Target, the UPF0735 ACT domain-containing protein BPUM_2431 from Bacillus pumilus: MKEETFYLVREDVLPDAMRKTLEVKKLLDRKKADSVADAVQQADLSRSAFYKYRDAVFPFYTMVKEQIITLFFHLEDRSGALSRLLQIVADSGCNVLSIHQTIPLQGRANVTLSISTAGMADDINTVMNQLRKLEFVEKVEILGSGA

Starting design, a 74-residue minibinder: GLRPLRLRLRPTLPDGERPYFVIRLWIPSADLGRRARRLVRDAERRFRREPSQRRMQELLQEVIRRIERAAARQ

Predicted starting complex, target first:
Amino acid sequence: MKEETFYLVREDVLPDAMRKTLEVKKLLDRKKADSVADAVQQADLSRSAFYKYRDAVFPFYTMVKEQIITLFFHLEDRSGALSRLLQIVADSGCNVLSIHQTIPLQGRANVTLSISTAGMADDINTVMNQLRKLEFVEKVEILGSGA
Amino acid sequence: GLRPLRLRLRPTLPDGERPYFVIRLWIPSADLGRRARRLVRDAERRFRREPSQRRMQELLQEVIRRIERAAARQ
Repeated sequence: MKEETFYLVREDVLPDAMRKTLEVKKLLDRKKADSVADAVQQADLSRSAFYKYRDAVFPFYTMVKEQIITLFFHLEDRSGALSRLLQIVADSGCNVLSIHQTIPLQGRANVTLSISTAGMADDINTVMNQLRKLEFVEKVEILGSGA
Repeated sequence: GLRPLRLRLRPTLPDGERPYFVIRLWIPSADLGRRARRLVRDAERRFRREPSQRRMQELLQEVIRRIERAAARQ
């Protein structure tokens, strides 16, 4: 039985199909494309190539300036919500750098959270899924890395 | 109107790194605002006695928990 191993590879040496796969993921994540079909057309990549590499190639954020991720939350305004968000982030090994919560309007508030992922035990998708499961979280998304 | 509470911690770590964060929370009353500022000042004093990144994160979480608890009891 073979174990899966991943390596860090510079973008400029990736085969074209792998580089375009990363571009398709970016288009979908940033909602610049409405569907996989739309995204692969924009990137000039076949659907079959996208699915071939989708689970094999991932972006890696650099550790120096791009270890910082900004998360945006749309929350129900309820007691203890911010503390529970922070506990999940801390349990993942991330450090909180800034917290900005807006005035609650109609029982809802926005929180912007900047975190350092240098100590992260899991990948960011695992953390995002945990945050999405919180009953008071209506939306959570990554607004950007610290570049 | 209500004003955001802006707080900064700029500790000096033993290795020269300076972790930095800003807390911006809308505080619904002046009384809670005064309490939140006291909690942050106390946390800064406690941090300066034994500075570390881990200590900073623990104090941040403690401050937020206490602000939320005080807000729930008003």

The target's site combines a helical stretch from A81 to A90, a strand from N95 to Q101, and adjoining loops that include G80 and T102 to P104. Residues numbered above 74 always belong to the target; lower numbers are the binder's unless marked otherwise. All structures and outcomes here are computed predictions, and real binding may differ.

Each mutant is made from and compared with the baseline, the best design so far. At first this is the starting design, which has no reliable predicted placement on the target.

## Mutant 1

Q: What does I64Y, in the binder's second helix, do?

A: It ranks just as poorly as the start and is dropped. Neither design docks convincingly, so there are no contacts to compare.

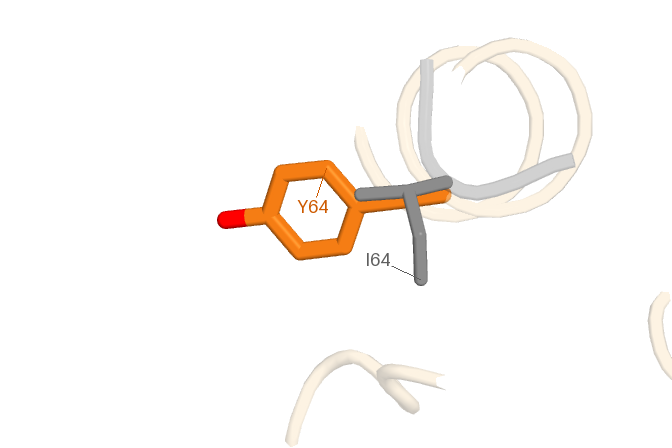
I64Y, with the old binder laid onto the new pose: the old side chain is gray and the new orange, and no target residue (otherwise blue) is near enough to draw. The close-ups each come from a single predicted structure, whose polar contacts are dashed; the text goes by what most predictions agree on, which may be fewer bonds.

## Mutant 2

Q: R24E reverses a charge on the binder's second strand. How does it fare?

A: It ranks better and becomes the baseline. A defined complex appears, with E24 making backbone hydrogen bonds to target I99 and Q101, as in a β-sheet, and resting against H100. Arginine has the same backbone groups, so the gain may come from glutamate being a more suitable neighbor for histidine.

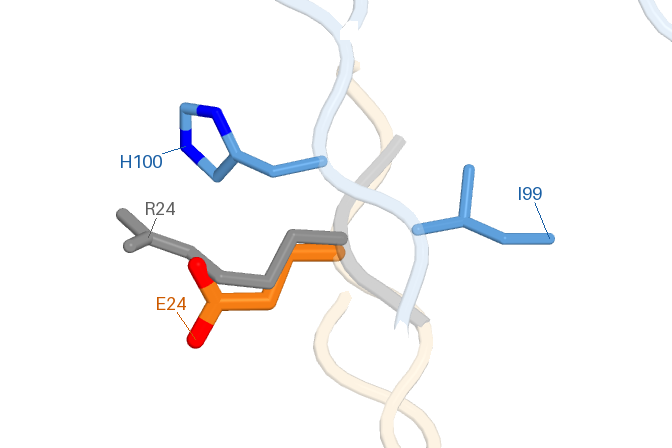
R24E beside target I99 and H100.

## Mutant 3

Q: On the same strand, what follows from F21I?

A: The mutant ranks better, and I21 is kept. Phenylalanine only grazes target V96 and L97, and isoleucine is similarly peripheral, also brushing S98. Elsewhere, binder R18 now meets L97 and Q57 meets V96, so the smaller side chain may let its surroundings settle closer.

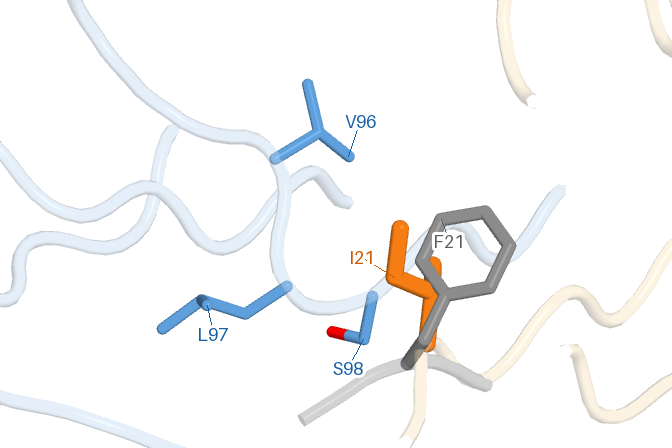
F21I with target V96, L97 and S98.

## Mutant 4

Q: How does Q61W, in the second helix, compare?

A: It ranks worse, so Q61 stays. Glutamine lightly touches L86, Q87 and A90 on the target helix, while tryptophan leaves the binder's placement uncertain. Its double ring is probably too large to fit between the helices.

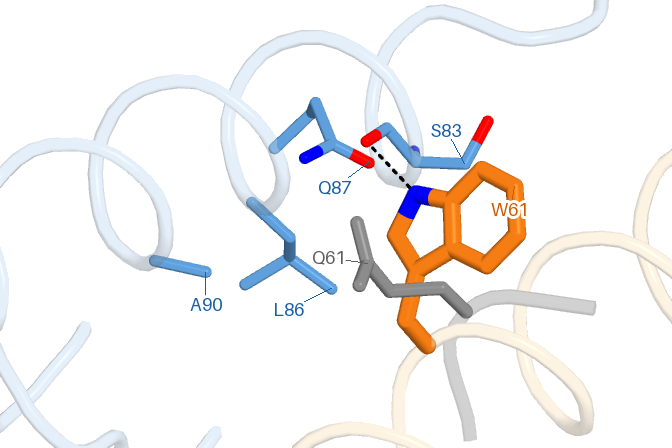
Q61W with target S83, L86, Q87 and A90.

## Mutant 5

Q: What about Q57M, one helical turn earlier?

A: This swap ranks worse and is discarded. Q57 lies against target N95 and V96 and hydrogen-bonds to the V96 backbone. Methionine keeps the packing and reaches A90, but cannot make that bond. Although the binder gains contacts elsewhere, R18 leaves target L97 and E24 loses a hydrogen bond to H100. Together, the losses may outweigh the gains.

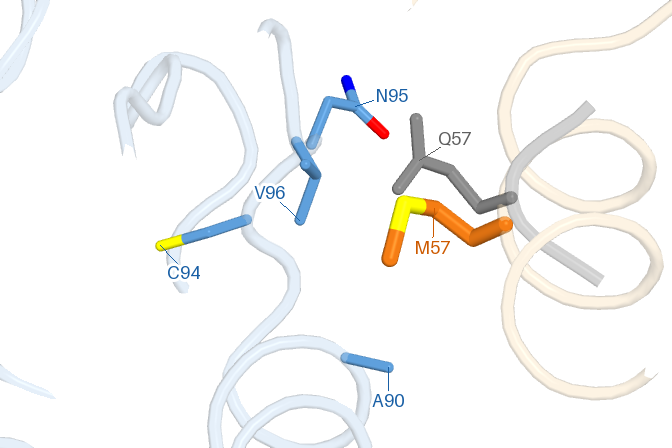
Q57M among target A90, C94, N95 and V96.

## Mutant 6

Q: Where does W26L, on the second strand, rank?

A: About level with the baseline, which keeps W26. Tryptophan covers target I103 and P104, whereas leucine sits against Q101, T102 and I103. This stretch seems to accept more than one hydrophobic shape.

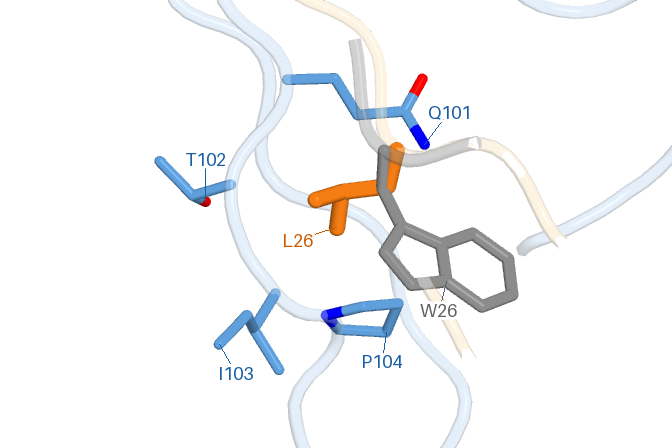
W26L alongside target Q101 to P104.

## Mutant 7

Q: E68Q removes a charge from the second helix. What happens?

A: The design ranks far worse, and E68 stays. Glutamate hydrogen-bonds to the backbone of target A81, L82 and S83, and to the S83 side chain. A helix's first turn exposes NH groups that suit a negative carboxylate. Glutamine is similar in size but neutral, and gives no dependable pose, suggesting that the charge matters.

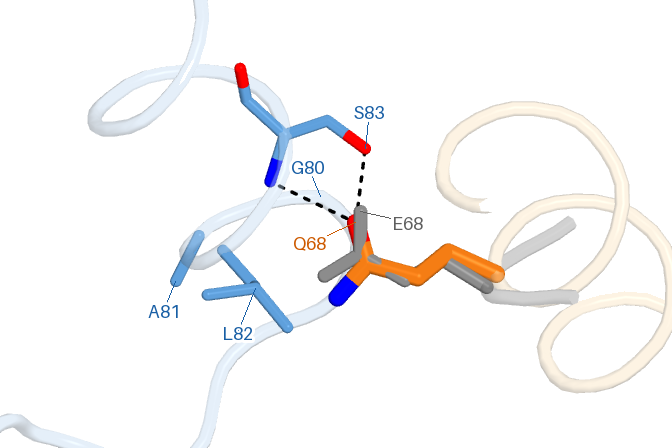
E68Q next to target G80 to S83.

## Mutant 8

Q: What is the effect of Q57Y?

A: It ranks far worse and is set aside. Glutamine's fit against target N95 and V96 gives way to an uncertain placement of the whole binder. A rigid aromatic ring may be too bulky beside the target strand.

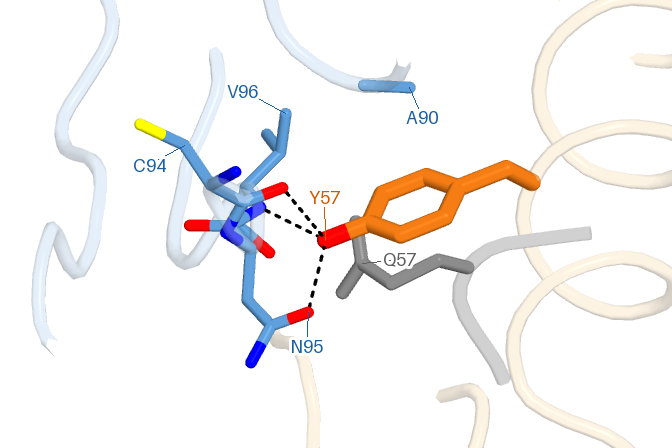
Q57Y with target A90, C94, N95 and V96.

## Mutant 9

Q: R18Y+I21F changes a loop residue and restores the strand's phenylalanine. How does the pair do?

A: It ranks worse, leaving the baseline unchanged. Beforehand, R18 leans on target L97 and I21 skims V96 to S98; afterward, no convincing complex forms. The direction agrees with mutant 3, but the part played by R18Y cannot be separated.

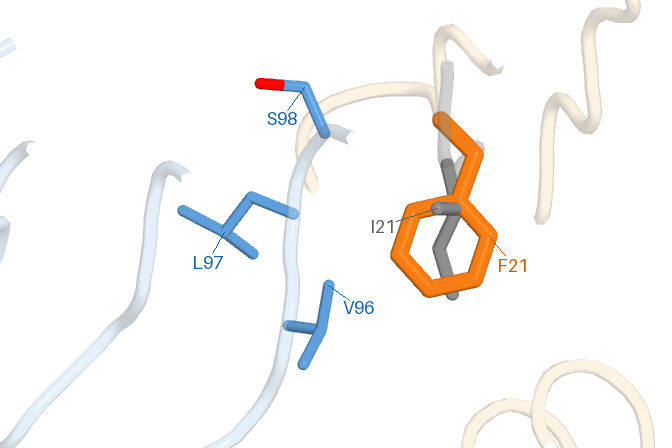
The I21F swap near target V96, L97 and S98.

## Mutant 10

Q: What comes of V22P+D31E, in the second strand and first helix respectively?

A: The pair ranks better, and both swaps carry forward. V22 makes backbone hydrogen bonds with target L97 and I99. Proline, lacking a backbone NH, keeps only the I99 pairing and nestles against S98. Binder W26 gains a backbone hydrogen bond to Q101, while R18 leaves L97. Position 31 has no lasting target contact either way. Proline may stiffen the strand usefully, but neither swap is tested alone.

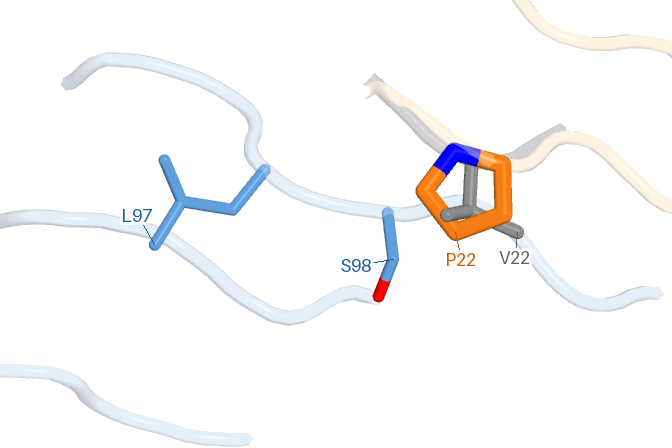
The V22P swap beside target L97 and S98.

## Mutant 11

Q: How does the design respond to Q61V?

A: It ranks far better and is the new baseline. Where glutamine hardly engages the target helix, valine packs against L86 and Q87. Binder I64 and R65 now also reach S83, and R65 hydrogen-bonds to Q87, although Q53 leaves N95. A compact hydrophobic residue apparently lets the helices close together in a way that tryptophan does not.

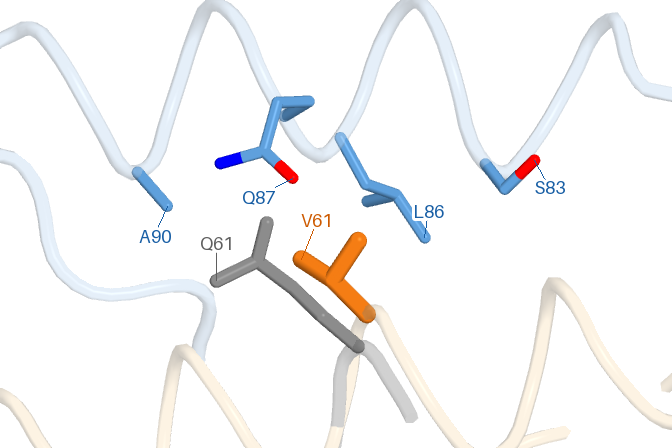
Q61V with target S83, L86, Q87 and A90.

## Mutant 12

Q: One turn along, what does I64W do?

A: The mutant ranks far worse, so I64 remains. Isoleucine touches L82, S83 and L86 on the target helix and I99 on its strand. With tryptophan, the binder has no trustworthy placement, probably because the ring overfills this largely hydrophobic groove.

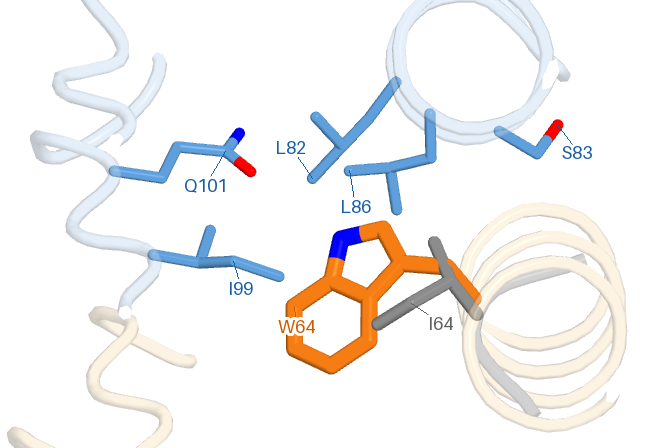
I64W among target L82, S83, L86, I99 and Q101.

## Mutant 13

Q: How does P11G, in a binder loop, turn out?

A: It ranks better and joins the baseline. Neither residue touches the target consistently, so contacts do not explain the result. Glycine's flexibility might ease strain in the loop.

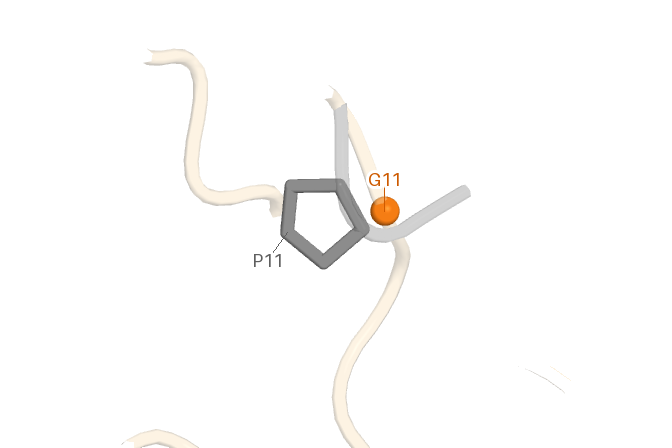
P11G, with no target residue close enough to show.

## Mutant 14

Q: E68D keeps the charge on a shorter side chain. Where does it rank?

A: Worse than the baseline, which retains E68. Aspartate still touches target G80 and hydrogen-bonds to S83, but loses the bonds to the A81 and L82 backbone. Binder I64 also loses I99, and D15 comes near the like-charged target D29. Reach appears to matter along with charge.

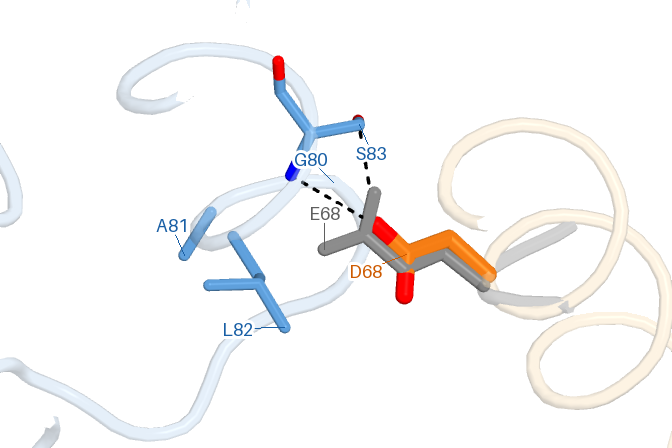
E68D by target G80 to S83, with the old binder laid onto the new pose.

## Mutant 15

Q: What does Q57I change?

A: The ranking is about the same, and Q57 stays. Isoleucine gives up target N95 and the hydrogen bond to V96, packing against A90 and V96. Binder Q53 gains a hydrogen bond to N95, and R54 gains one to the A90 backbone. These may compensate, so glutamine's own bond seems replaceable.

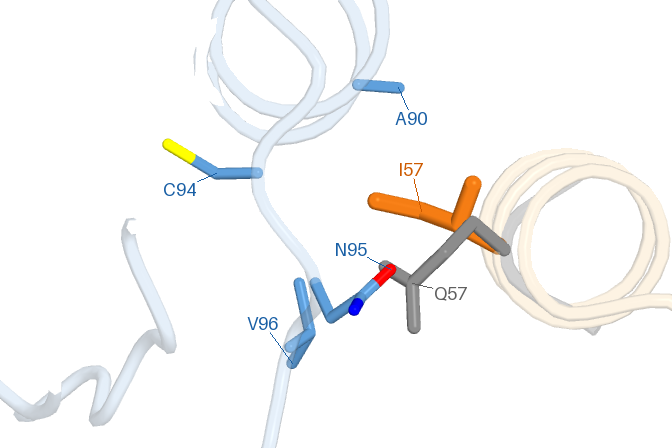
Q57I among target A90, C94, N95 and V96.

## Mutant 16

Q: Q57N+E68D shortens two side chains on the second helix. What is the result?

A: The combination ranks worse and is not kept. N57 hydrogen-bonds to target N95 and the C94 backbone but loses V96, while D68 again misses the A81 and L82 backbone. Since E68D ranks worse by itself, the drop cannot be pinned on Q57N.

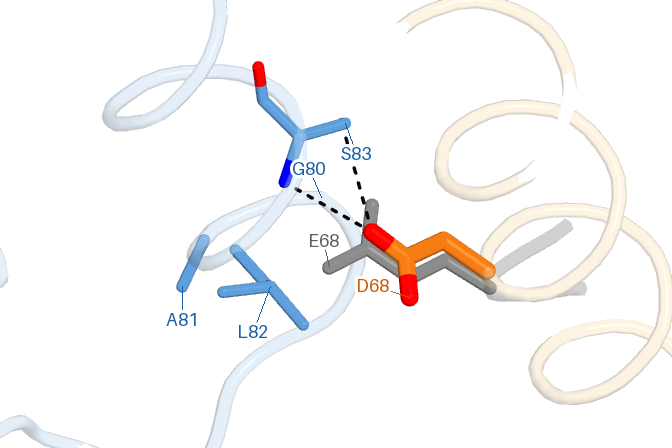
The E68D swap with target G80 to S83.

## Mutant 17

Q: How does W26Y compare with the baseline?

A: The two rank roughly alike, and W26 is retained. Tyrosine lies against target Q101, T102 and I103, losing P104 and tryptophan's hydrogen bonds to Q101. New contacts may offset this, including binder L2 against I103 and a salt bridge from R54 to target D91.

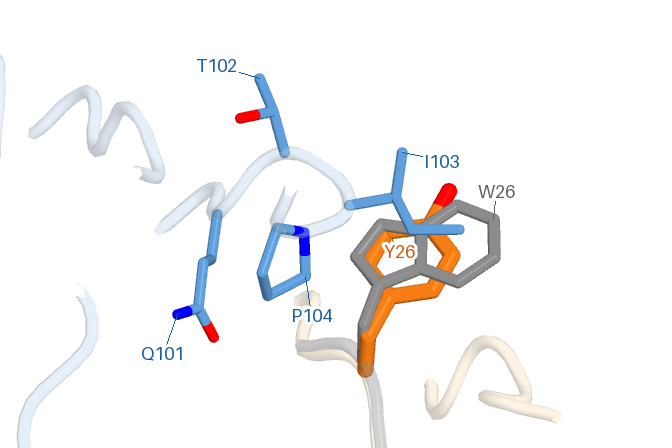
W26Y alongside target Q101 to P104.

## The overall best

Mutant 13 is the best design, carrying P11G+F21I+V22P+R24E+D31E+Q61V. It ranks far better than the start, and its interface is predicted with confidence.

Its sequence: GLRPLRLRLRGTLPDGERPYIPIELWIPSAELGRRARRLVRDAERRFRREPSQRRMQELLVEVIRRIERAAARQ

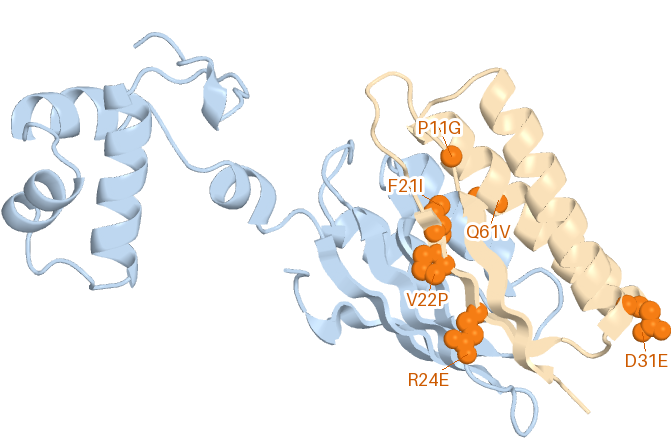
The whole final complex, with the target pale blue, the binder pale orange and side chains that differ from the start as orange spheres.

## What this target wants

The predictions favor a binder strand, positions 22 to 26, paired with target I99 and Q101. Glutamate is preferred to arginine at 24, beside H100, and isoleucine to phenylalanine at nearby 21. Position 26 accepts tryptophan, leucine or tyrosine. Proline at 22 is favored together with E31, as is glycine at 11, away from the interface.

On the binder helix, the predictions favor compact hydrophobic residues, V61 and I64, against the surface around target L86, and glutamate at 68 to reach the backbone of A81 to S83. Position 57 takes glutamine or isoleucine beside target V96. They argue against methionine at 57, large aromatic rings at 57, 61 or 64, and shortening or neutralizing E68.